A tyrosine at the end of an exposed strand marked the site on the target, a thioesterase domain-containing protein. Both a strand and a helix of the 87-residue starting minibinder rested against it.

Target sequence: MSTPSSSRLASRAPDSHDRAVPFSISYPTRHTDTFTDTGFVHAGVLLALTELAYAAFEEHCGVSKPDHVVAVQRETRAVYHAPLPWRDGATIEVTTTSADDRGFEQEFSVRSTARGTPVATFVHSWAWLDTVSGRGVPLPPDVQYLLQRGGPPS

Starting binder: MKFIFEQSSKNSELLEKAKEALKKALKEVKEEFKEAGLKFKVTLDKSKDKDGESVLTIEFKMPIPYKELMMKLAEVVFRTLLRYLIR

The predicted pose of the binder on its target:
Amino acid sequence: MSTPSSSRLASRAPDSHDRAVPFSISYPTRHTDTFTDTGFVHAGVLLALTELAYAAFEEHCGVSKPDHVVAVQRETRAVYHAPLPWRDGATIEVTTTSADDRGFEQEFSVRSTARGTPVATFVHSWAWLDTVSGRGVPLPPDVQYLLQRGGPPS
Amino acid sequence: MKFIFEQSSKNSELLEKAKEALKKALKEVKEEFKEAGLKFKVTLDKSKDKDGESVLTIEFKMPIPYKELMMKLAEVVFRTLLRYLIR
Repeated sequence: MSTPSSSRLASRAPDSHDRAVPFSISYPTRHTDTFTDTGFVHAGVLLALTELAYAAFEEHCGVSKPDHVVAVQRETRAVYHAPLPWRDGATIEVTTTSADDRGFEQEFSVRSTARGTPVATFVHSWAWLDTVSGRGVPLPPDVQYLLQRGGPPS
Repeated sequence: MKFIFEQSSKNSELLEKAKEALKKALKEVKEEFKEAGLKFKVTLDKSKDKDGESVLTIEFKMPIPYKELMMKLAEVVFRTLLRYLIR
């Protein structure tokens, strides 16, 4: 790897003015992702793909949790726009829409890879939880920044 | 844990029909998962958004995010809404 931490790491640019970096993943949906003989990807699979996208996004941001800390879903909102034929593939764009010391919220825009048309939008609200105490863990400011940036420090 | 679907439409009657169809389908889901001990509460609400369009909100509450139940609920809601949205 290069010398990535030299000038960029020291940058403490105003958090509210850093530009969010676009992030997406693509998943080659398969016939086995369909329900029955419809040829459309099962809506539960679309939900599961947001978990895959979240894991990839968290890794991309460089966010690590302490061993006894987990992210827990507090709320999920969903809007369905159109069915997804399995041959199209799915592209999922992840955007952190808010983050503070109490938690964070992310929008997952699912689109057809082949056609670029919207399929579904999911919004997940998360909190960090200490599995030993059972209490919420404040989100560190560096984590808030990385999630809202959508990538490693520039 | 809340799992929420929102759907707007200019056609309030279609949303009402979707709401009635969802009540019927969700009753079957409740019976299916009751035997497995997985419980949820459902609220179906029809309201207006800021632009005056009718909005159907489907809210599920469960103790934790039971993945199998959430996937089934997503499919039932999506299939029902799709039936009415393309009209």

All structures and effects on binding here were computational calls on a predicted interface, not measurements.

The binder's first strand paired with the backbone of target Arg74, Thr76 and Ala78. Its second helix lay across target Phe35, His42, Ala43, Gly44, Glu51 and Pro83, while binder Phe5 and Phe78 met at the tyrosine, Tyr80. A script chose the mutations, applying each round to the running best.

## Round 1: Phe5→Ile

The predicted binding verdict for Phe5→Ile in the binder was steady, and the mutation was not kept. The ring had rested on target Ala78 and Tyr80, whereas isoleucine only grazed Ala78. Binder Met71 gained contact with target Ala48, possibly offsetting the loss.

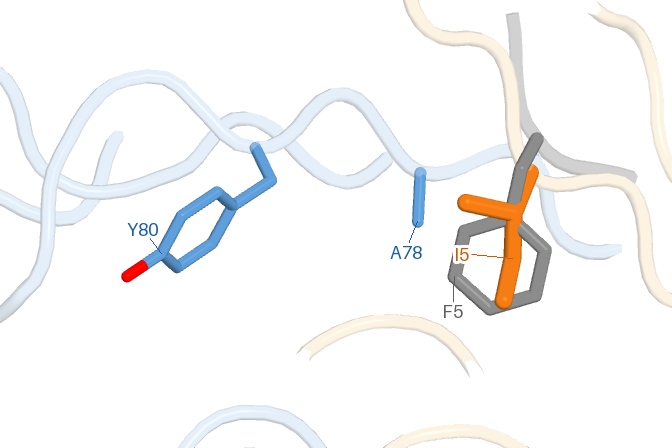
Phe5→Ile beside target Ala78 and Tyr80, with the old side chain gray, the new one orange and target residues blue. Throughout, dashed lines are the polar contacts of just the one model drawn; the description keeps to bonds found in a majority of the models.

## Round 2: Glu6→Met, Ala74→Glu

The variant with Glu6→Met and Ala74→Glu was predicted to bind far less strongly than the running best. It could not be placed reliably on the target. Methionine could not reproduce Glu6's salt bridge to target Arg77, and glutamate added bulk and charge where alanine had met target Ala43. Either might have been responsible.

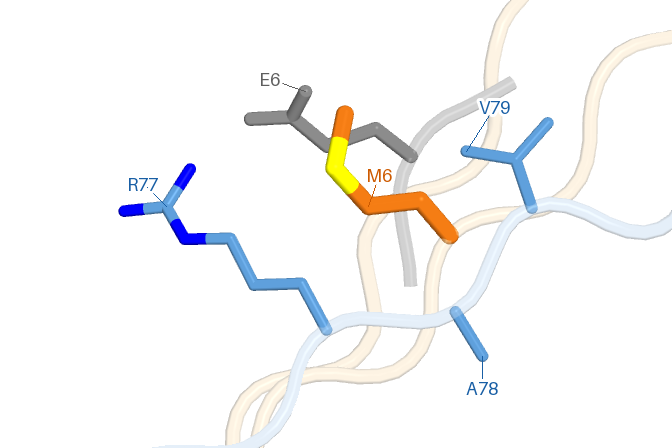
Glu6→Met beside target Arg77, Ala78 and Val79.

## Round 3: Phe3→Ile, Phe78→Val

Together, Phe3→Ile and Phe78→Val greatly weakened modelled binding. Ile3 kept target Thr76 but lost Leu47, while Val78 kept target Ala43 and Tyr80 and traded Pro83 for Phe35. These smaller, β-branched side chains may have fitted poorly, and a new salt bridge from binder Lys2 to target Glu75 did not rescue the variant.

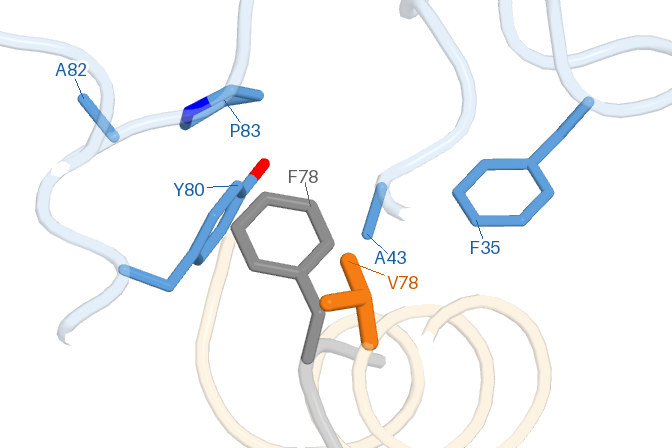
Phe78→Val among target Phe35, Ala43, Tyr80 and Pro83.

## Round 4: Met1→Gln

For Met1→Gln, the computed verdict was weaker binding. Methionine had lain along target Gln73, Arg74 and Glu75; glutamine instead hydrogen-bonded to the Gln73 backbone. That polar contact apparently did not repay the lost packing.

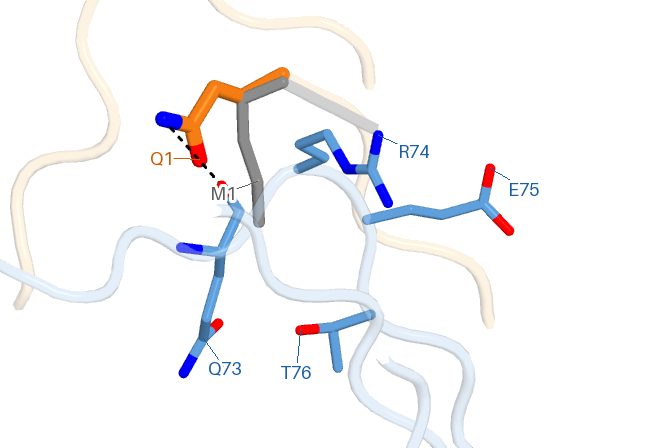
Met1→Gln beside target Gln73, Arg74 and Glu75.

## Round 5: Phe3→Arg

The Phe3→Arg variant was expected to bind far more weakly than the running best. No dependable binding pose emerged. Phenylalanine had covered target Leu47 and Thr76, so the likely difficulty was burying a charge against a largely nonpolar patch.

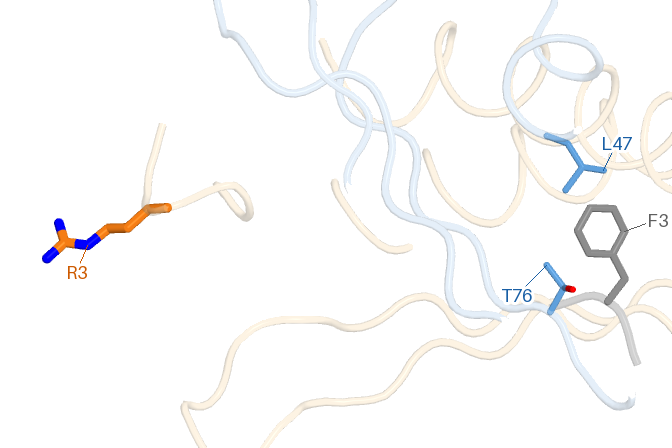
Phe3→Arg laid onto the earlier design's pose, beside target Leu47 and Thr76.

## Round 6: Glu75→Asp

Binder Glu75→Asp strengthened predicted binding and became the running best. Glutamate had touched target His42 and hydrogen-bonded to the Ala43 backbone. Aspartate preserved these contacts and also bonded to the Gly44 backbone, while binder Met71 reached target Ala48. The shorter side chain probably positioned its carboxylate better at the start of the target helix, where backbone NH groups lack helical partners.

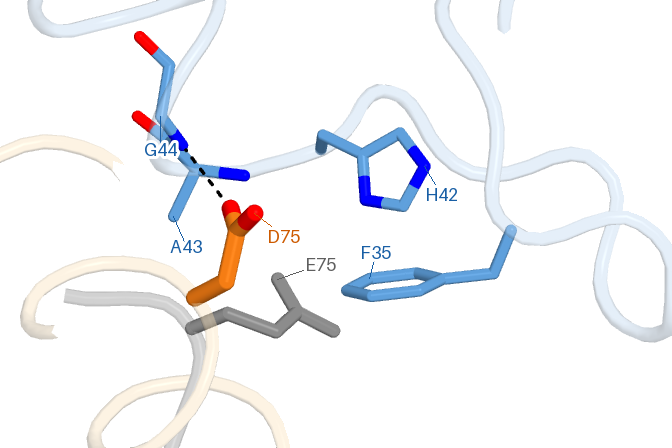
Binder Glu75→Asp beside target Phe35, His42, Ala43 and Gly44.

## Round 7: Met1→Glu, Ile4→Tyr

The modelled verdict on Met1→Glu with Ile4→Tyr was much weaker binding. The complex was too uncertain for contacts to be read. Both original residues had touched target Glu75, which a glutamate at position 1 might have repelled, but the tyrosine's share could not be separated.

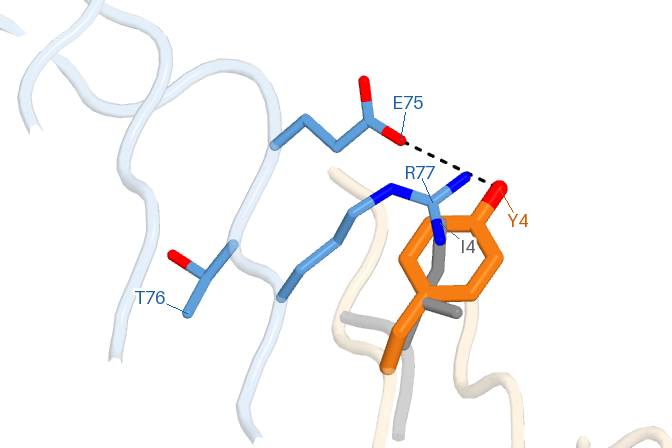
Ile4→Tyr beside target Glu75, Thr76 and Arg77.

## Round 8: Ala74→Glu, Arg79→Gln, Arg87→Met

With Ala74→Glu, Arg79→Gln and Arg87→Met, computed binding fell far below the running best. The binder found no trustworthy placement. Previously, Ala74 had met target Ala43 and Arg79 target Phe35, while Arg87 had no lasting partner. Ala74→Glu had also featured in round 2, which cast suspicion on it without isolating it.

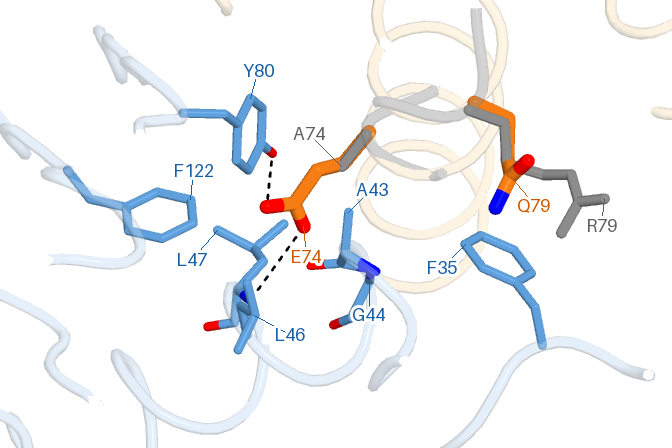
Ala74→Glu and Arg79→Gln near target Phe35, Ala43, Leu47 and Tyr80.

## Round 9: Lys2→Ile, Phe5→Tyr, Arg87→Val

Lys2→Ile, Phe5→Tyr and Arg87→Val sharply weakened predicted binding. Ile2 maintained the strand pairing and touched target Glu75. Tyr5 stayed on target Ala78 and Tyr80, adding a hydrogen bond to the latter, and position 87 remained free. These contacts did not explain the loss.

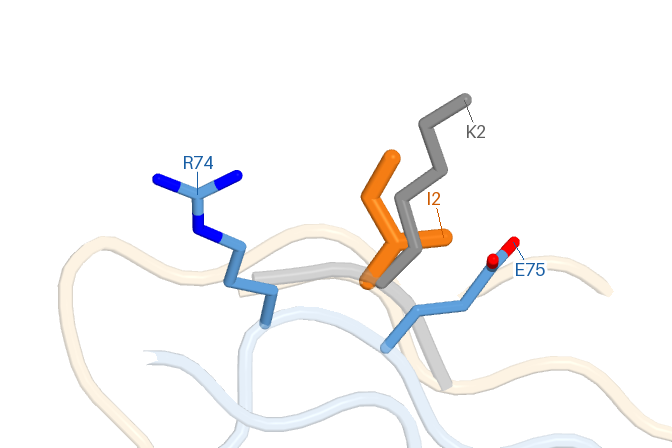
Lys2→Ile beside target Arg74 and Glu75.

## Round 10: Lys67→Ile, Ala74→His, Arg79→Met

The computed verdict for Lys67→Ile, Ala74→His and Arg79→Met was far worse binding. Ile67 gave up lysine's salt bridge to target Glu51 and hydrogen bond to Gln73, and merely brushed Leu47. Met79 stayed on target Phe35. His74 extended beyond target Ala43 to Leu47, Phe122 and Tyr80, although those added contacts may have reflected crowding. No single mutation could be blamed.

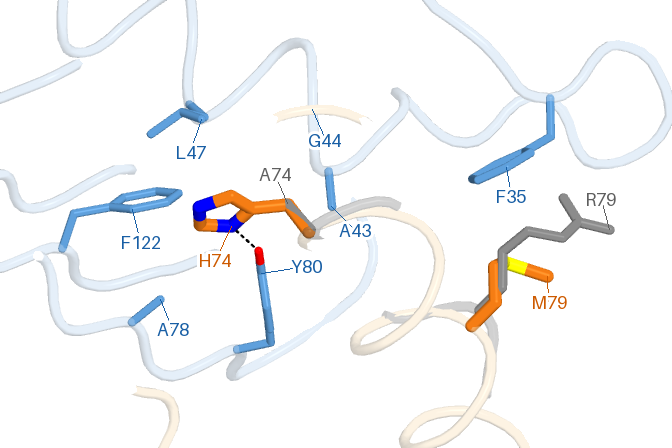
Ala74→His and Arg79→Met near target Phe35, Ala43, Leu47, Tyr80 and Phe122.

## Round 11: Lys2→Arg, Ala74→Ser

The variant with Lys2→Arg and Ala74→Ser was predicted to bind more strongly than the running best and replaced it. Arg2 kept the backbone pairing and formed a salt bridge with target Glu75, despite lying near the positive target Arg77. Ser74 remained small and sat on target Ala43 as alanine had. The salt bridge was a plausible contributor, but neither mutation was tested alone.

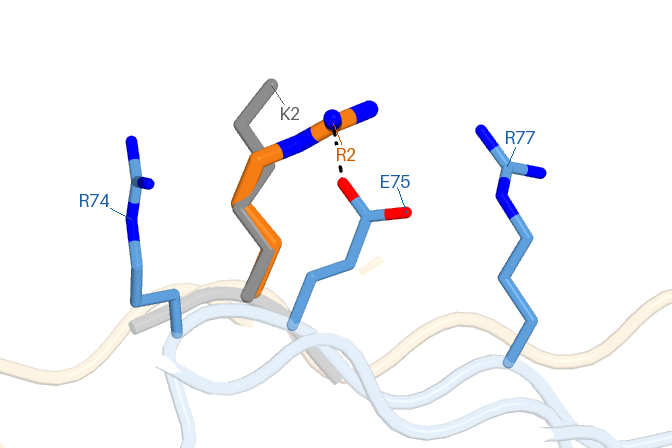
Lys2→Arg beside target Arg74, Glu75 and Arg77.

## Round 12: Asp45→Asn

Asp45→Asn left modelled binding essentially unchanged and was not retained. Neither side chain, on the binder's second strand, made lasting contact with the target, so the charge probably mattered little.

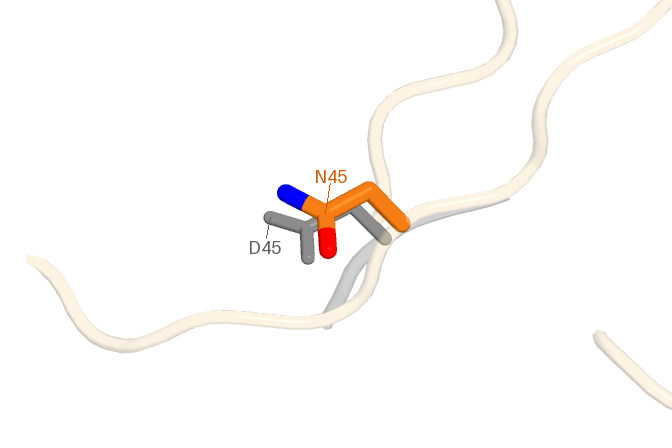
Asp45→Asn, with no target residue close enough to be drawn.

## Round 13: Phe3→Leu, Ile86→Leu, Arg87→Gln

The predicted verdict for Phe3→Leu, Ile86→Leu and Arg87→Gln was improved binding, and all were carried forward. Leu3 rested on target Thr76, as phenylalanine had. In the binder's tail, position 86 shifted its glancing contact from target Ala82 and Pro83 to Tyr80 and His81, and position 87 stayed free. Such small differences did not clearly account for the gain.

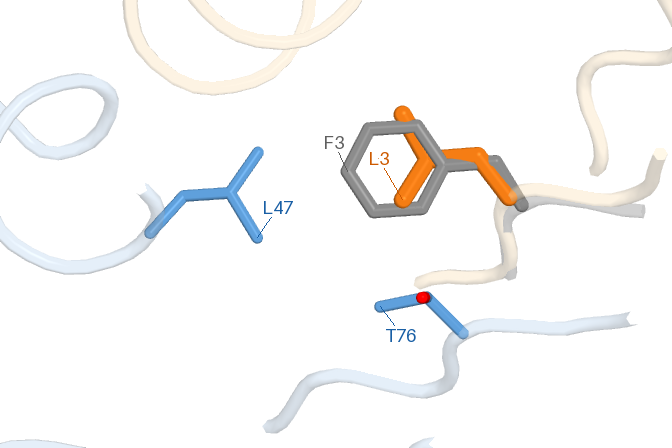
Phe3→Leu beside target Leu47 and Thr76.

## Round 14: Arg2→Leu, Ile4→Tyr

The variant with Arg2→Leu and Ile4→Tyr was expected to bind less strongly than the running best. Backbone pairing survived, but Leu2 lost the salt bridge to target Glu75, and Tyr4 leaned on target Arg77 without touching Glu75. Binder Glu6 also lost its bridge to Arg77. Charge pairing across the strands therefore seemed to matter.

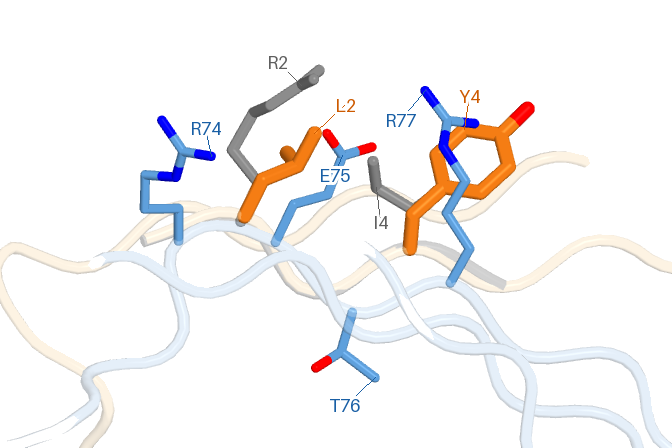
Arg2→Leu and Ile4→Tyr along target Arg74, Glu75, Thr76 and Arg77.

## Round 15: Asp49→Asn, Arg79→Glu

Asp49→Asn with Arg79→Glu left computed binding about the same, and neither was kept. Position 49 had no steady target partner. Glu79 still lay against target Phe35 but lost the salt bridge to Asp37, and binder Asp75 slipped off Phe35.

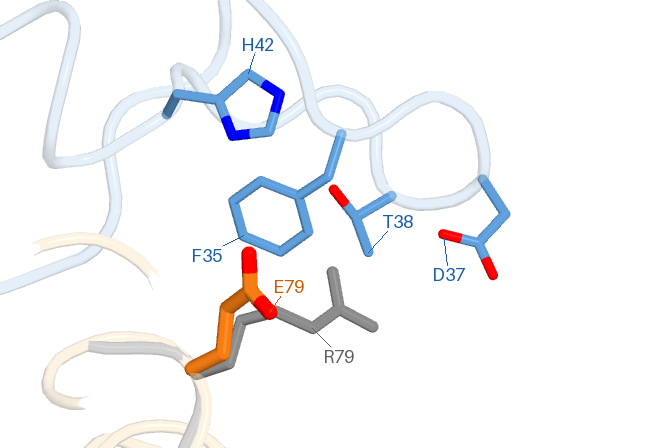
Arg79→Glu near target Phe35, Asp37, Thr38 and His42.

## Round 16: Arg79→Glu

For Arg79→Glu alone, the modelled binding verdict was again steady, so the running best stood. The same contacts disappeared, while packing between position 79 and target Phe35 persisted. The bridge to target Asp37 apparently contributed little, as is common for solvent-exposed ion pairs.

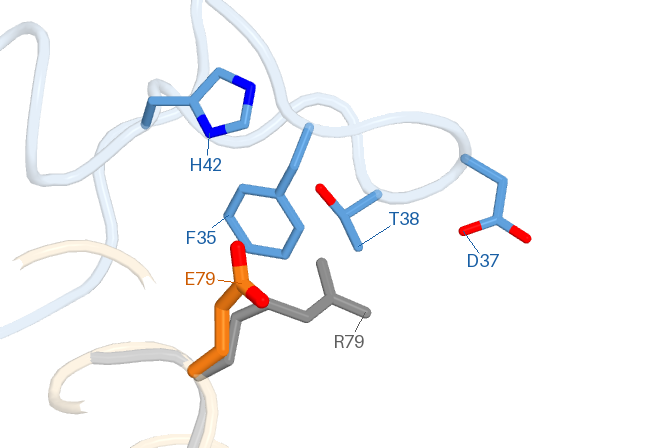
Arg79→Glu beside target Phe35 and Asp37.

## Round 17: Lys67→Met

The Lys67→Met variant was predicted to bind about as strongly as the running best and was not adopted. Methionine surrendered the polar bonds to target Glu51 and Gln73 but settled against Leu47, Ala48 and Glu51. Its long, flexible chain seemingly compensated through packing that isoleucine had not achieved in round 10.

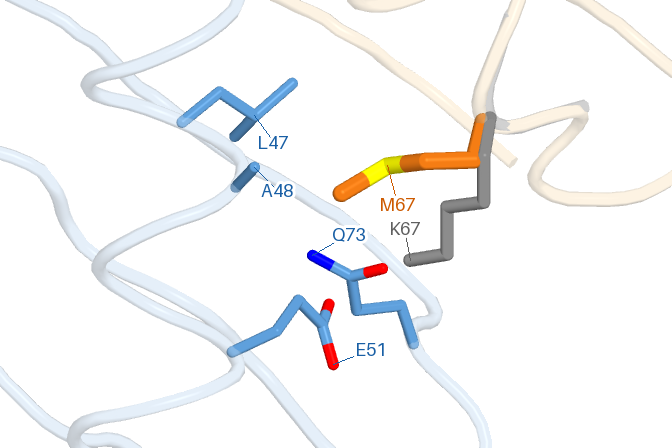
Lys67→Met among target Leu47, Ala48, Glu51 and Gln73.

## The final design

The best design came from round 13 and carried Lys2→Arg, Phe3→Leu, Ala74→Ser, Glu75→Asp, Ile86→Leu and Arg87→Gln. Its interface was confidently modelled, and its predicted binding was far better than at the start.

Final binder: MRLIFEQSSKNSELLEKAKEALKKALKEVKEEFKEAGLKFKVTLDKSKDKDGESVLTIEFKMPIPYKELMMKLSDVVFRTLLRYLLQ

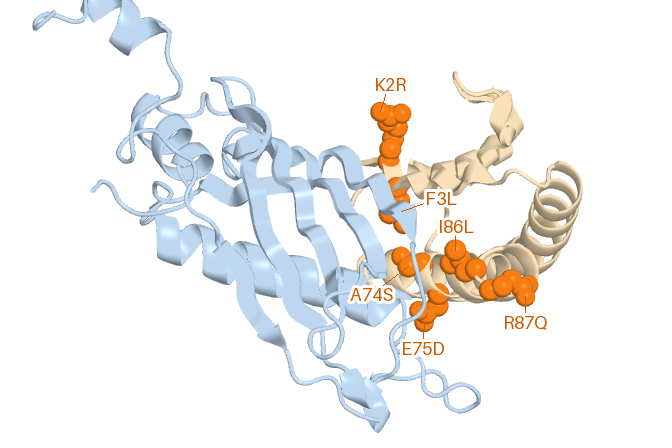
The final complex, with the target pale blue, the binder pale orange and side chains that differ from the start as orange spheres.

## What the target wanted

The predictions favored a binder strand paired with target Arg74 through Ala78, with Arg2 and Glu6 complementing target Glu75 and Arg77. Packing came from binder Met1, Leu3, Ile4 and Phe5, although isoleucine was tolerated at position 5.

On the binder helix, the clearest preference was Asp75, bonded to the backbone of target Ala43 and Gly44. The better designs also had a small residue at 74 and phenylalanine at 78, against target Tyr80 and Pro83. Position 67 accepted lysine or methionine, and position 79 accepted either charge while still touching target Phe35.

The predictions disfavored glutamine at binder position 1 and, strongly, arginine at 3. Glutamate or histidine at 74, tyrosine at 4, aliphatic residues at 2 and β-branched residues at 3 and 78 also looked worth avoiding, though that evidence came only from combined mutations.